Engineer: The target is an HTH cro/C1-type domain-containing protein from the Microgenomates group, possibly just one domain of it.

Its sequence is: MNNKIKWVSHEKLKSDLMKDPEFRREYDALQPEFEIAEQIIKARIERKISQAELAKRMKTGQAVVSRLEGANGSPSLALLKRLARALGIKLQLTIQ

The starting minibinder is: PPFEVLRHTTGIDESGNLSITVYFNRRPTPAELAKTEDRLQRLLAEADDLTVDEFVERVGEIMREAQ

Predicted complex (target, then binder):
């Protein structure tokens, strides 16, 4: 390849896409799934466990954990309860 | 005005628990929360087959019914 290929950081790419109103609207519609995916990844990494180990604790397959961390739709409450149990924490409802 | 769900988030809160947070167009009063507490607790305990999106919709319905 020639000198015209430039590598763009994920943050720069995201910033450029957010300038497009149609993309931004679609991105905002996906925010709940992205937020839970981010939190699950953070919690797993803080505990220093792999996706495979989390799946083992949840008594599920690694593909399930991967989809949960990839923001691929809204998870079931059953899955969130198994996640909470695997992490040793409670699942709560908060109303604001 | 009737309660409307504006958005929701799911994540680890400051106490270290996994929390589904539902934001409404206005804050419920303590009396409104007290009216709904039992129904919301039963929903959380029994709604295993619902997705989070469906659960949040049901929470919104419960809040509106209690107005």

Where does the binder sit?

Analyst: It lies along the target's C-terminal strand, Lys90 to Gln96, pairing backbone to backbone through its own second strand. The site also takes in the target's helical surface around Ile36 and Gln39, and a loop and helix from Ser74 onward. All structures and binding effects here are predictions from modelled interfaces, not measurements. Each variant is compared with the reference, the best design so far.

Engineer: Binder Phe55, in the second helix, rests against target Leu77 and Leu93. What does phenylalanine 55 to tyrosine do?

Analyst: The edit is computed to be neutral, so the starting design remains the reference. Tyrosine keeps both contacts, and binder Leu44 picks up target Leu77. The shared aromatic ring probably does the same job with or without a hydroxyl.

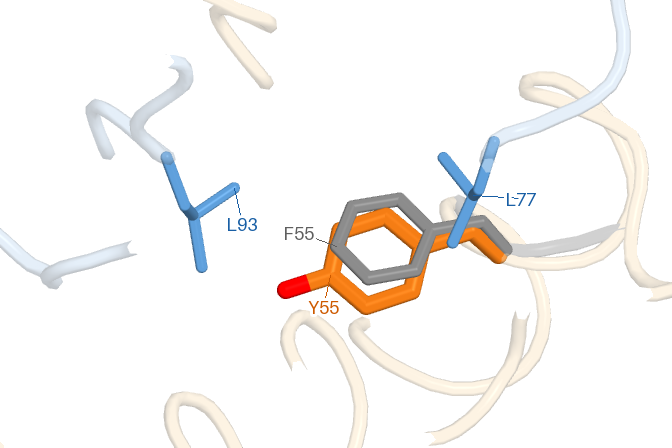
Phenylalanine 55 to tyrosine, with the old binder overlaid on the new pose, the old side chain gray, the new one orange, and target Leu77 and Leu93 blue. These views use one predicted model apiece and draw its polar contacts as dashes; the discussion ignores those that don't recur across predictions.

Engineer: In the binder's first helix, Leu40 touches target Leu93. How about leucine 40 to methionine?

Analyst: Predicted binding is about the same, and leucine stays. Methionine reaches target Ile95 as well as Leu93, but either hydrophobic side chain seems to cover this patch adequately.

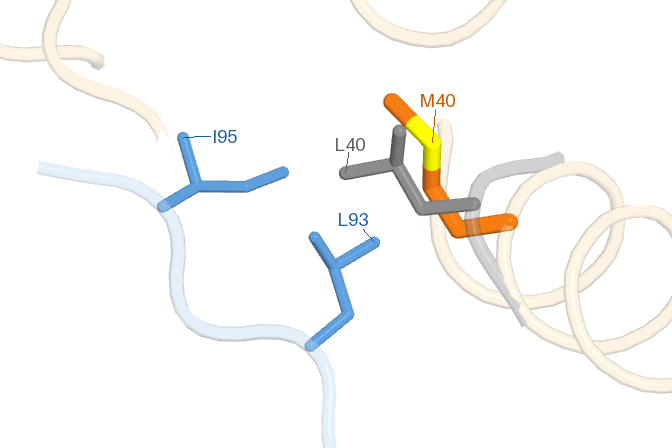
Leucine 40 to methionine, beside target Leu93 and Ile95.

Engineer: Leu33, in the same binder helix, leans on target Ile95. What happens with leucine 33 to alanine?

Analyst: It comes out even in the predictions and is not kept. Alanine has no steady target contact, and binder Asn17 stops packing against target Gln92. The leucine's contact appears dispensable.

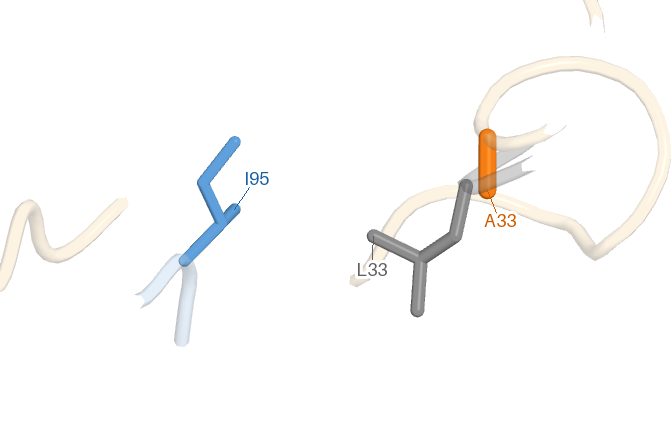
Leucine 33 to alanine, shown with target Ile95.

Engineer: Binder Ala47 sits in a loop and grazes target Leu77. And alanine 47 to leucine?

Analyst: This variant is neither a better nor a poorer predicted binder, so the reference holds. Leucine only brushes target Leu77 and Lys81, while binder Asn17 loses its packing with target Gln92. The added bulk probably buries little surface.

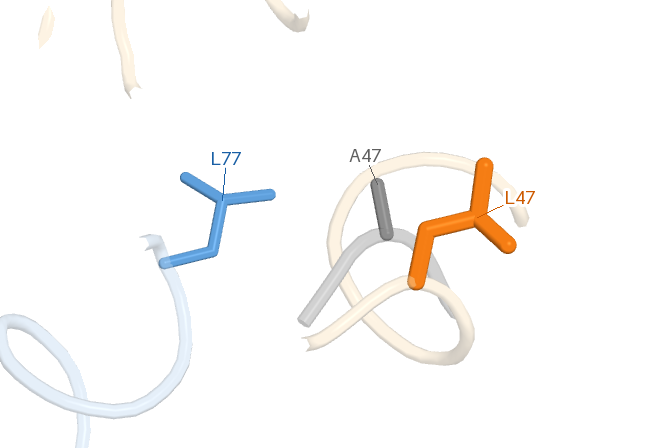
Alanine 47 to leucine, near target Leu77.

Engineer: What about threonine 51 to serine, where the binder's loop meets target Ser74?

Analyst: Computed binding is essentially unchanged, and threonine remains. Serine still meets target Ser74, suggesting that threonine's methyl group is unnecessary. The packing of binder Asn17 with target Gln92 again drops out.

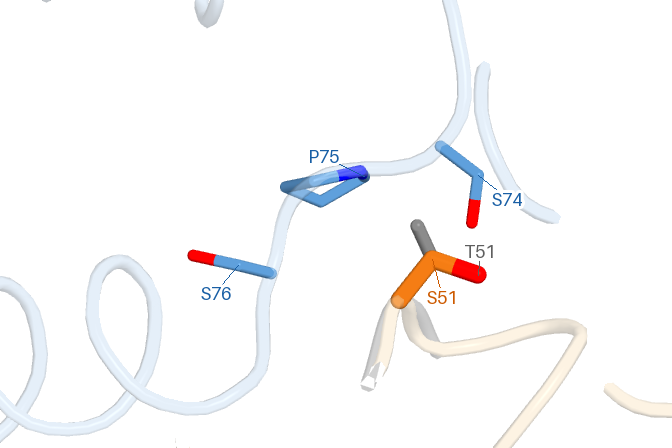
Threonine 51 to serine, alongside target Ser74, Pro75 and Ser76.

Engineer: Thr10, in the loop between the binder's strands, contacts target Ile36. How does threonine 10 to valine fare?

Analyst: It is an equivalent predicted binder and is not carried forward. Valine has nearly the same shape and still contacts target Ile36, so the hydroxyl seems to matter little.

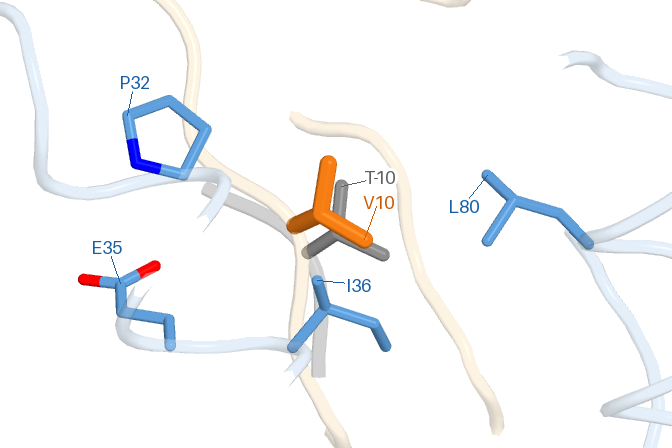
Threonine 10 to valine, among target Pro32, Glu35, Ile36 and Leu80.

Engineer: Binder Leu44, in the first helix, lies against target Leu91 and Gln92, and its backbone hydrogen-bonds to target Lys81. What of leucine 44 to phenylalanine?

Analyst: The computed effect is neutral, leaving the reference as it is. Phenylalanine keeps those interactions and adds target Leu77. However, binder Ala45 loses its bond to target Lys81, and binder Val59 leaves target Leu93, so gains and losses may cancel.

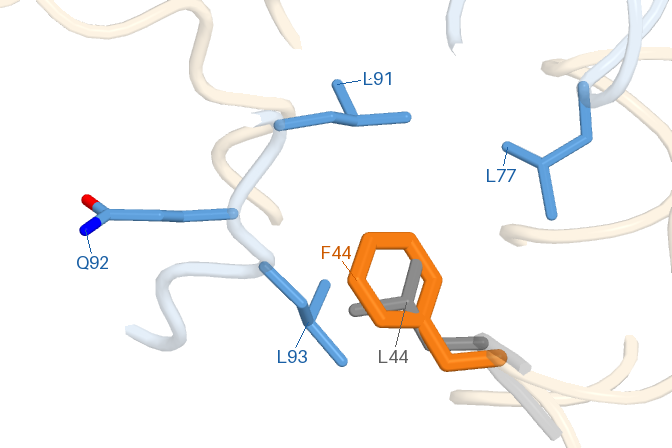
Leucine 44 to phenylalanine, with target Leu77, Leu91, Gln92 and Leu93.

Engineer: Between the binder's strands, Gly11 makes only glancing contact with target Gln39. What does glycine 11 to proline do?

Analyst: That variant is a better predicted binder and becomes the reference. Proline itself just skims target Glu35 and Gln39, but the backbone of binder Thr10 gains a hydrogen bond to target Glu35. Binder Ile20 and Leu44 lose contact with target Leu80 and Leu91, respectively. Replacing flexible glycine with a constrained ring probably holds the loop in a shape that suits the target helix.

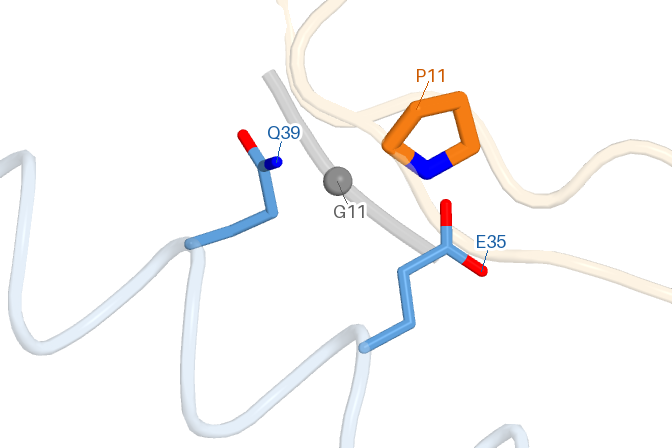
Glycine 11 to proline, near target Glu35 and Gln39.

Engineer: Ser19, on the binder's pairing strand, hydrogen-bonds to target Thr94. And serine 19 to alanine?

Analyst: Predicted binding holds level, and serine stays. Alanine scarcely reaches target Gln92 and Thr94. The serine's bond disappears, as does one from binder Asp13 to target Gln92. Such polar bonds may add little because water can replace them.

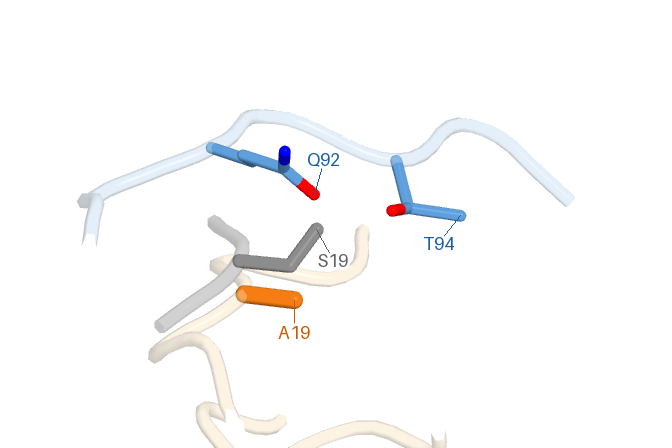
Serine 19 to alanine, beside target Gln92 and Thr94.

Engineer: In the reference, binder Asp13 makes that bond to target Gln92 from the loop. What follows from aspartate 13 to proline?

Analyst: The edit is computed to be favorable, and the reference now carries both prolines. Pro13 has no steady target contact, but its neighbor Ile12 now packs against target Ile40 and Ala43. Binder Thr9 and Leu18 give up target Glu35 and Leu80, respectively, and binder Glu14 approaches the like-charged target Glu46. The benefit is probably indirect, with a stiffer loop seating the isoleucine on hydrophobic surface.

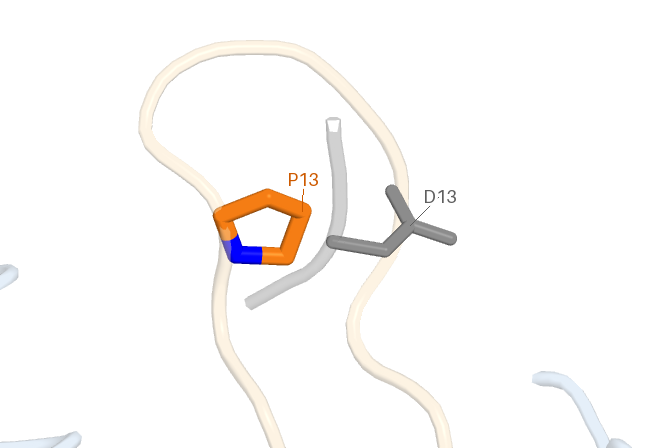
Aspartate 13 to proline, with the old binder overlaid on the new pose and no target residue close enough to draw.

Engineer: Binder Thr10 now touches target Ile36 and bonds through its backbone to target Glu35. How about threonine 10 to isoleucine?

Analyst: This is a far poorer predicted binder, and it is dropped. Isoleucine has no steady target contact, and the pose shifts. Binder His8 leaves target Pro32 and binder Ile12 leaves target Gln39, while binder Asn17 and Ser19 form new backbone bonds to the target strand. Valine is tolerated here, so size is a likelier cause than the missing hydroxyl, although the valine variant lacks the two prolines.

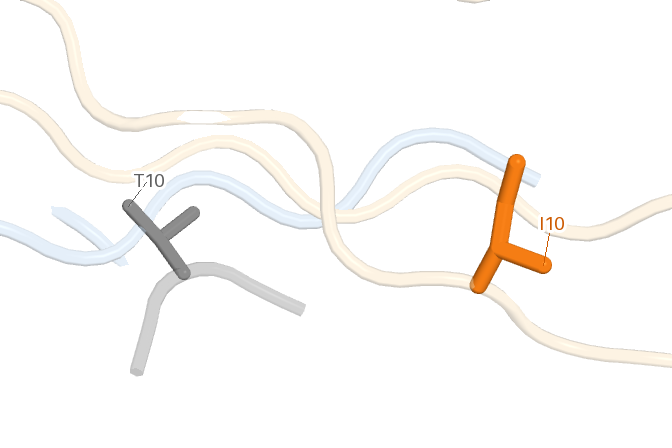
Threonine 10 to isoleucine, with the old binder superimposed on the new pose and no target residue within drawing range.

Engineer: Met63, in the binder's second helix, lightly brushes target Ile95. What does methionine 63 to isoleucine change?

Analyst: Very little in predicted binding, so methionine is retained. Isoleucine makes no lasting target contact, while binder Arg27 gains one with target Gln96. The position looks peripheral.

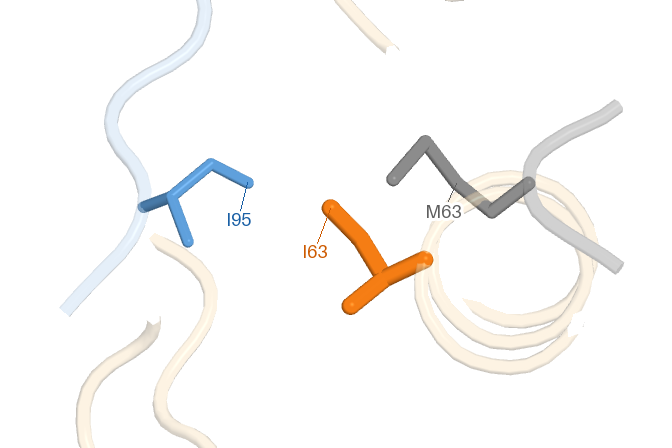
Methionine 63 to isoleucine, shown with target Ile95.

Engineer: Binder Val22 pairs its backbone with target Thr94 and Gln96. What happens with valine 22 to glutamine?

Analyst: It is computed to be strongly unfavorable and is not kept. Glutamine touches target Ile95, but the position's backbone pairing is gone and the pose shifts. Binder Asn17 and Ser19 pair with target Leu91, while binder His8 and Thr10 lose their contacts on the target helix. A polar side chain may be poorly suited to holding this strand in register.

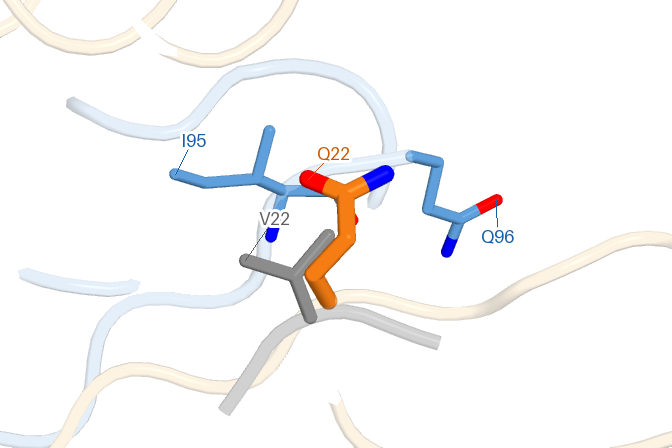
Valine 22 to glutamine near target Ile95 and Gln96, with the old binder overlaid on the new pose.

Engineer: Binder Ile12 nestles against target Gln39, Ile40 and Ala43, with a backbone bond to that glutamine. And isoleucine 12 to threonine?

Analyst: The result is a much poorer predicted binder, so isoleucine stays. Threonine only grazes target Lys42. Binder Thr9 and Thr10 gain interactions with target Glu35, but binder Leu18 loses target Leu83. A smaller, polar residue apparently cannot anchor the loop on this hydrophobic patch.

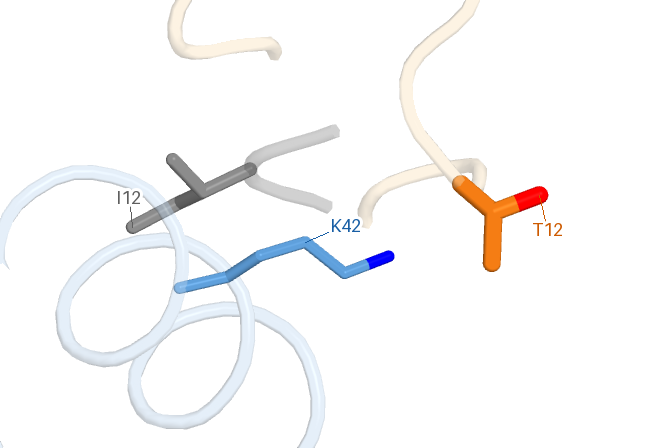
Isoleucine 12 to threonine near target Lys42, with the old binder superimposed on the new pose.

Engineer: Binder Leu18 sits against target Leu83, Ala84 and Leu91, and pairs with the backbone of target Lys90 and Gln92. What about leucine 18 to asparagine?

Analyst: That edit is computed to be highly unfavorable, and the reference stands. Asparagine keeps the backbone pairing and touches target Ile89 and Leu91, but no longer Leu83 or Ala84. Pairing alone seems insufficient, as an amide is a poor substitute for leucine among nonpolar neighbors.

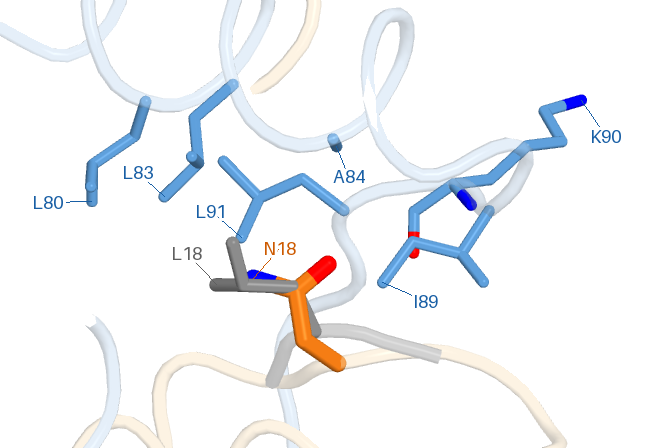
Leucine 18 to asparagine, among target Leu80, Leu83, Ala84, Ile89, Lys90 and Leu91.

Engineer: Back at binder Val22, paired with target Thr94 and Gln96, how does valine 22 to leucine do?

Analyst: It is a comparable predicted binder, and valine remains. Leucine preserves that pairing, though binder Phe24 loses its backbone bond to target Gln96. Set beside glutamine, this suggests that nonpolar character matters more here than exact shape.

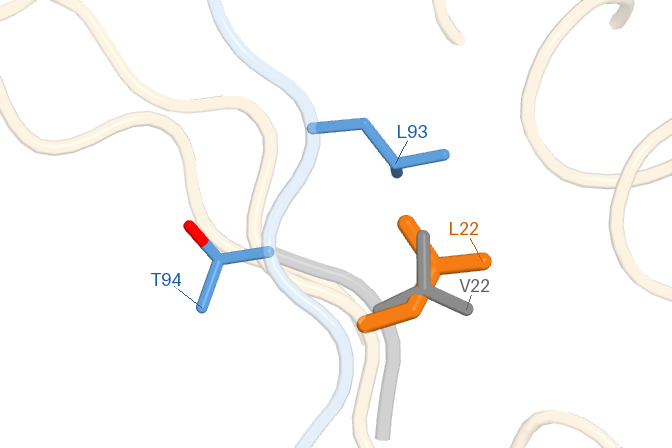
Valine 22 to leucine, beside target Leu93 and Thr94.

Engineer: Its neighbor in the binder strand, Thr21, contacts target Thr94 and Gln96. What of threonine 21 to alanine?

Analyst: The predictions show no real difference, so the edit is left out. Alanine hardly meets target Thr94. Binder Ser19 switches its hydrogen bond from target Thr94 to Gln92, and binder Glu14 touches target Glu46. This polar face of the strand seems adaptable.

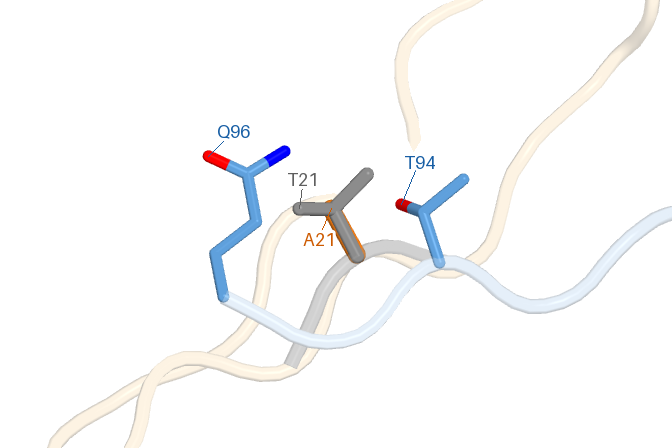
Threonine 21 to alanine, with target Thr94 and Gln96.

Engineer: Binder Phe55 still spans target Leu77 and Leu93. What does phenylalanine 55 to leucine do?

Analyst: It gives a far poorer predicted binder and is discarded. Leucine keeps target Leu77 but loses Leu93, although binder Leu40 gains target Ile95. Since tyrosine is tolerated, bridging the two target leucines probably takes the reach of an aromatic ring.

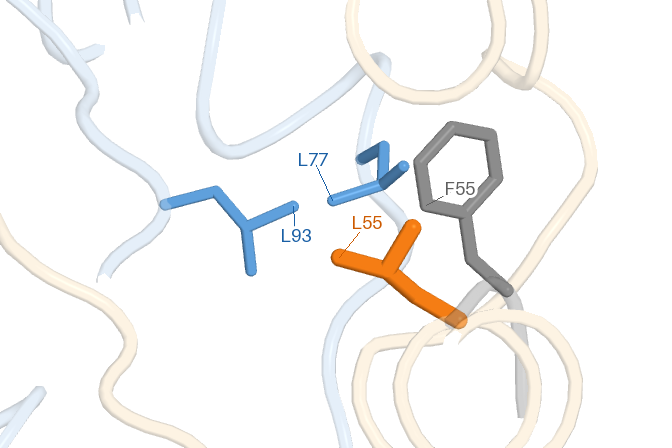
Phenylalanine 55 to leucine, beside target Leu77 and Leu93.

Engineer: Ala45, in the binder's first helix, hydrogen-bonds through its backbone to target Lys81. And alanine 45 to glycine?

Analyst: The edit is computed to be unfavorable, so alanine stays. Glycine makes the same bond, so the contacts do not explain the result. Its flexibility may destabilize the helix.

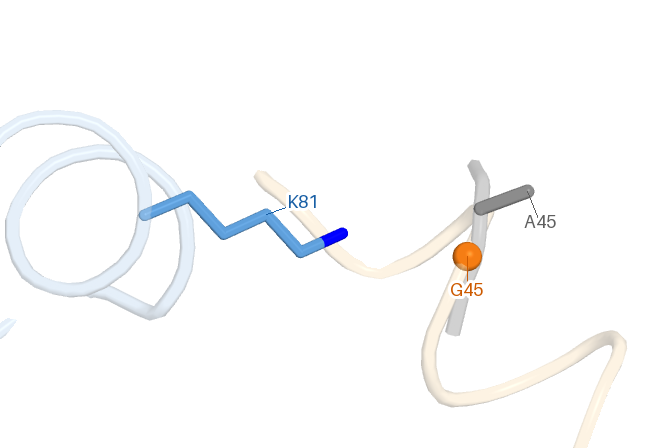
Alanine 45 to glycine, near target Lys81.

Engineer: Which design comes out best overall?

Analyst: The one combining glycine 11 to proline and aspartate 13 to proline. It is a far better predicted binder than the start, and its interface is modelled with confidence.

Its sequence is: PPFEVLRHTTPIPESGNLSITVYFNRRPTPAELAKTEDRLQRLLAEADDLTVDEFVERVGEIMREAQ

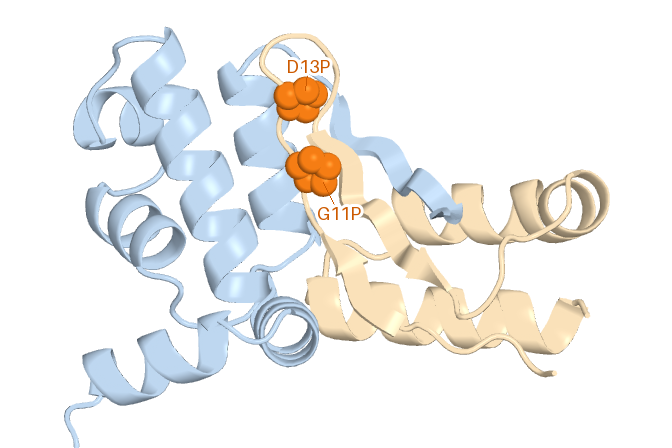
The final complex, with the target pale blue, the binder pale orange, and the side chains of binder Pro11 and Pro13 as orange spheres.

Engineer: So what does this target want from a binder?

Analyst: The predictions favor a strand that pairs with the target's C-terminal strand through binder positions 18, 20, 22 and 24, backed by hydrophobic side chains. That means leucine at 18, valine or leucine at 22, and an aromatic ring at 55 spanning target Leu77 and Leu93. They also favor a binder loop with prolines at 11 and 13, which probably presents Ile12 to target Ile40 and Ala43.

They disfavor the polar replacements seen at binder positions 12, 18 and 22, the larger isoleucine at 10, leucine at 55 and glycine at 45. Binder positions 19, 21, 33, 40, 44, 47, 51 and 63 each tolerate the edit examined, without benefit. The predicted gains appear to come from shaping the loop around a hydrophobic anchor that the binder already has.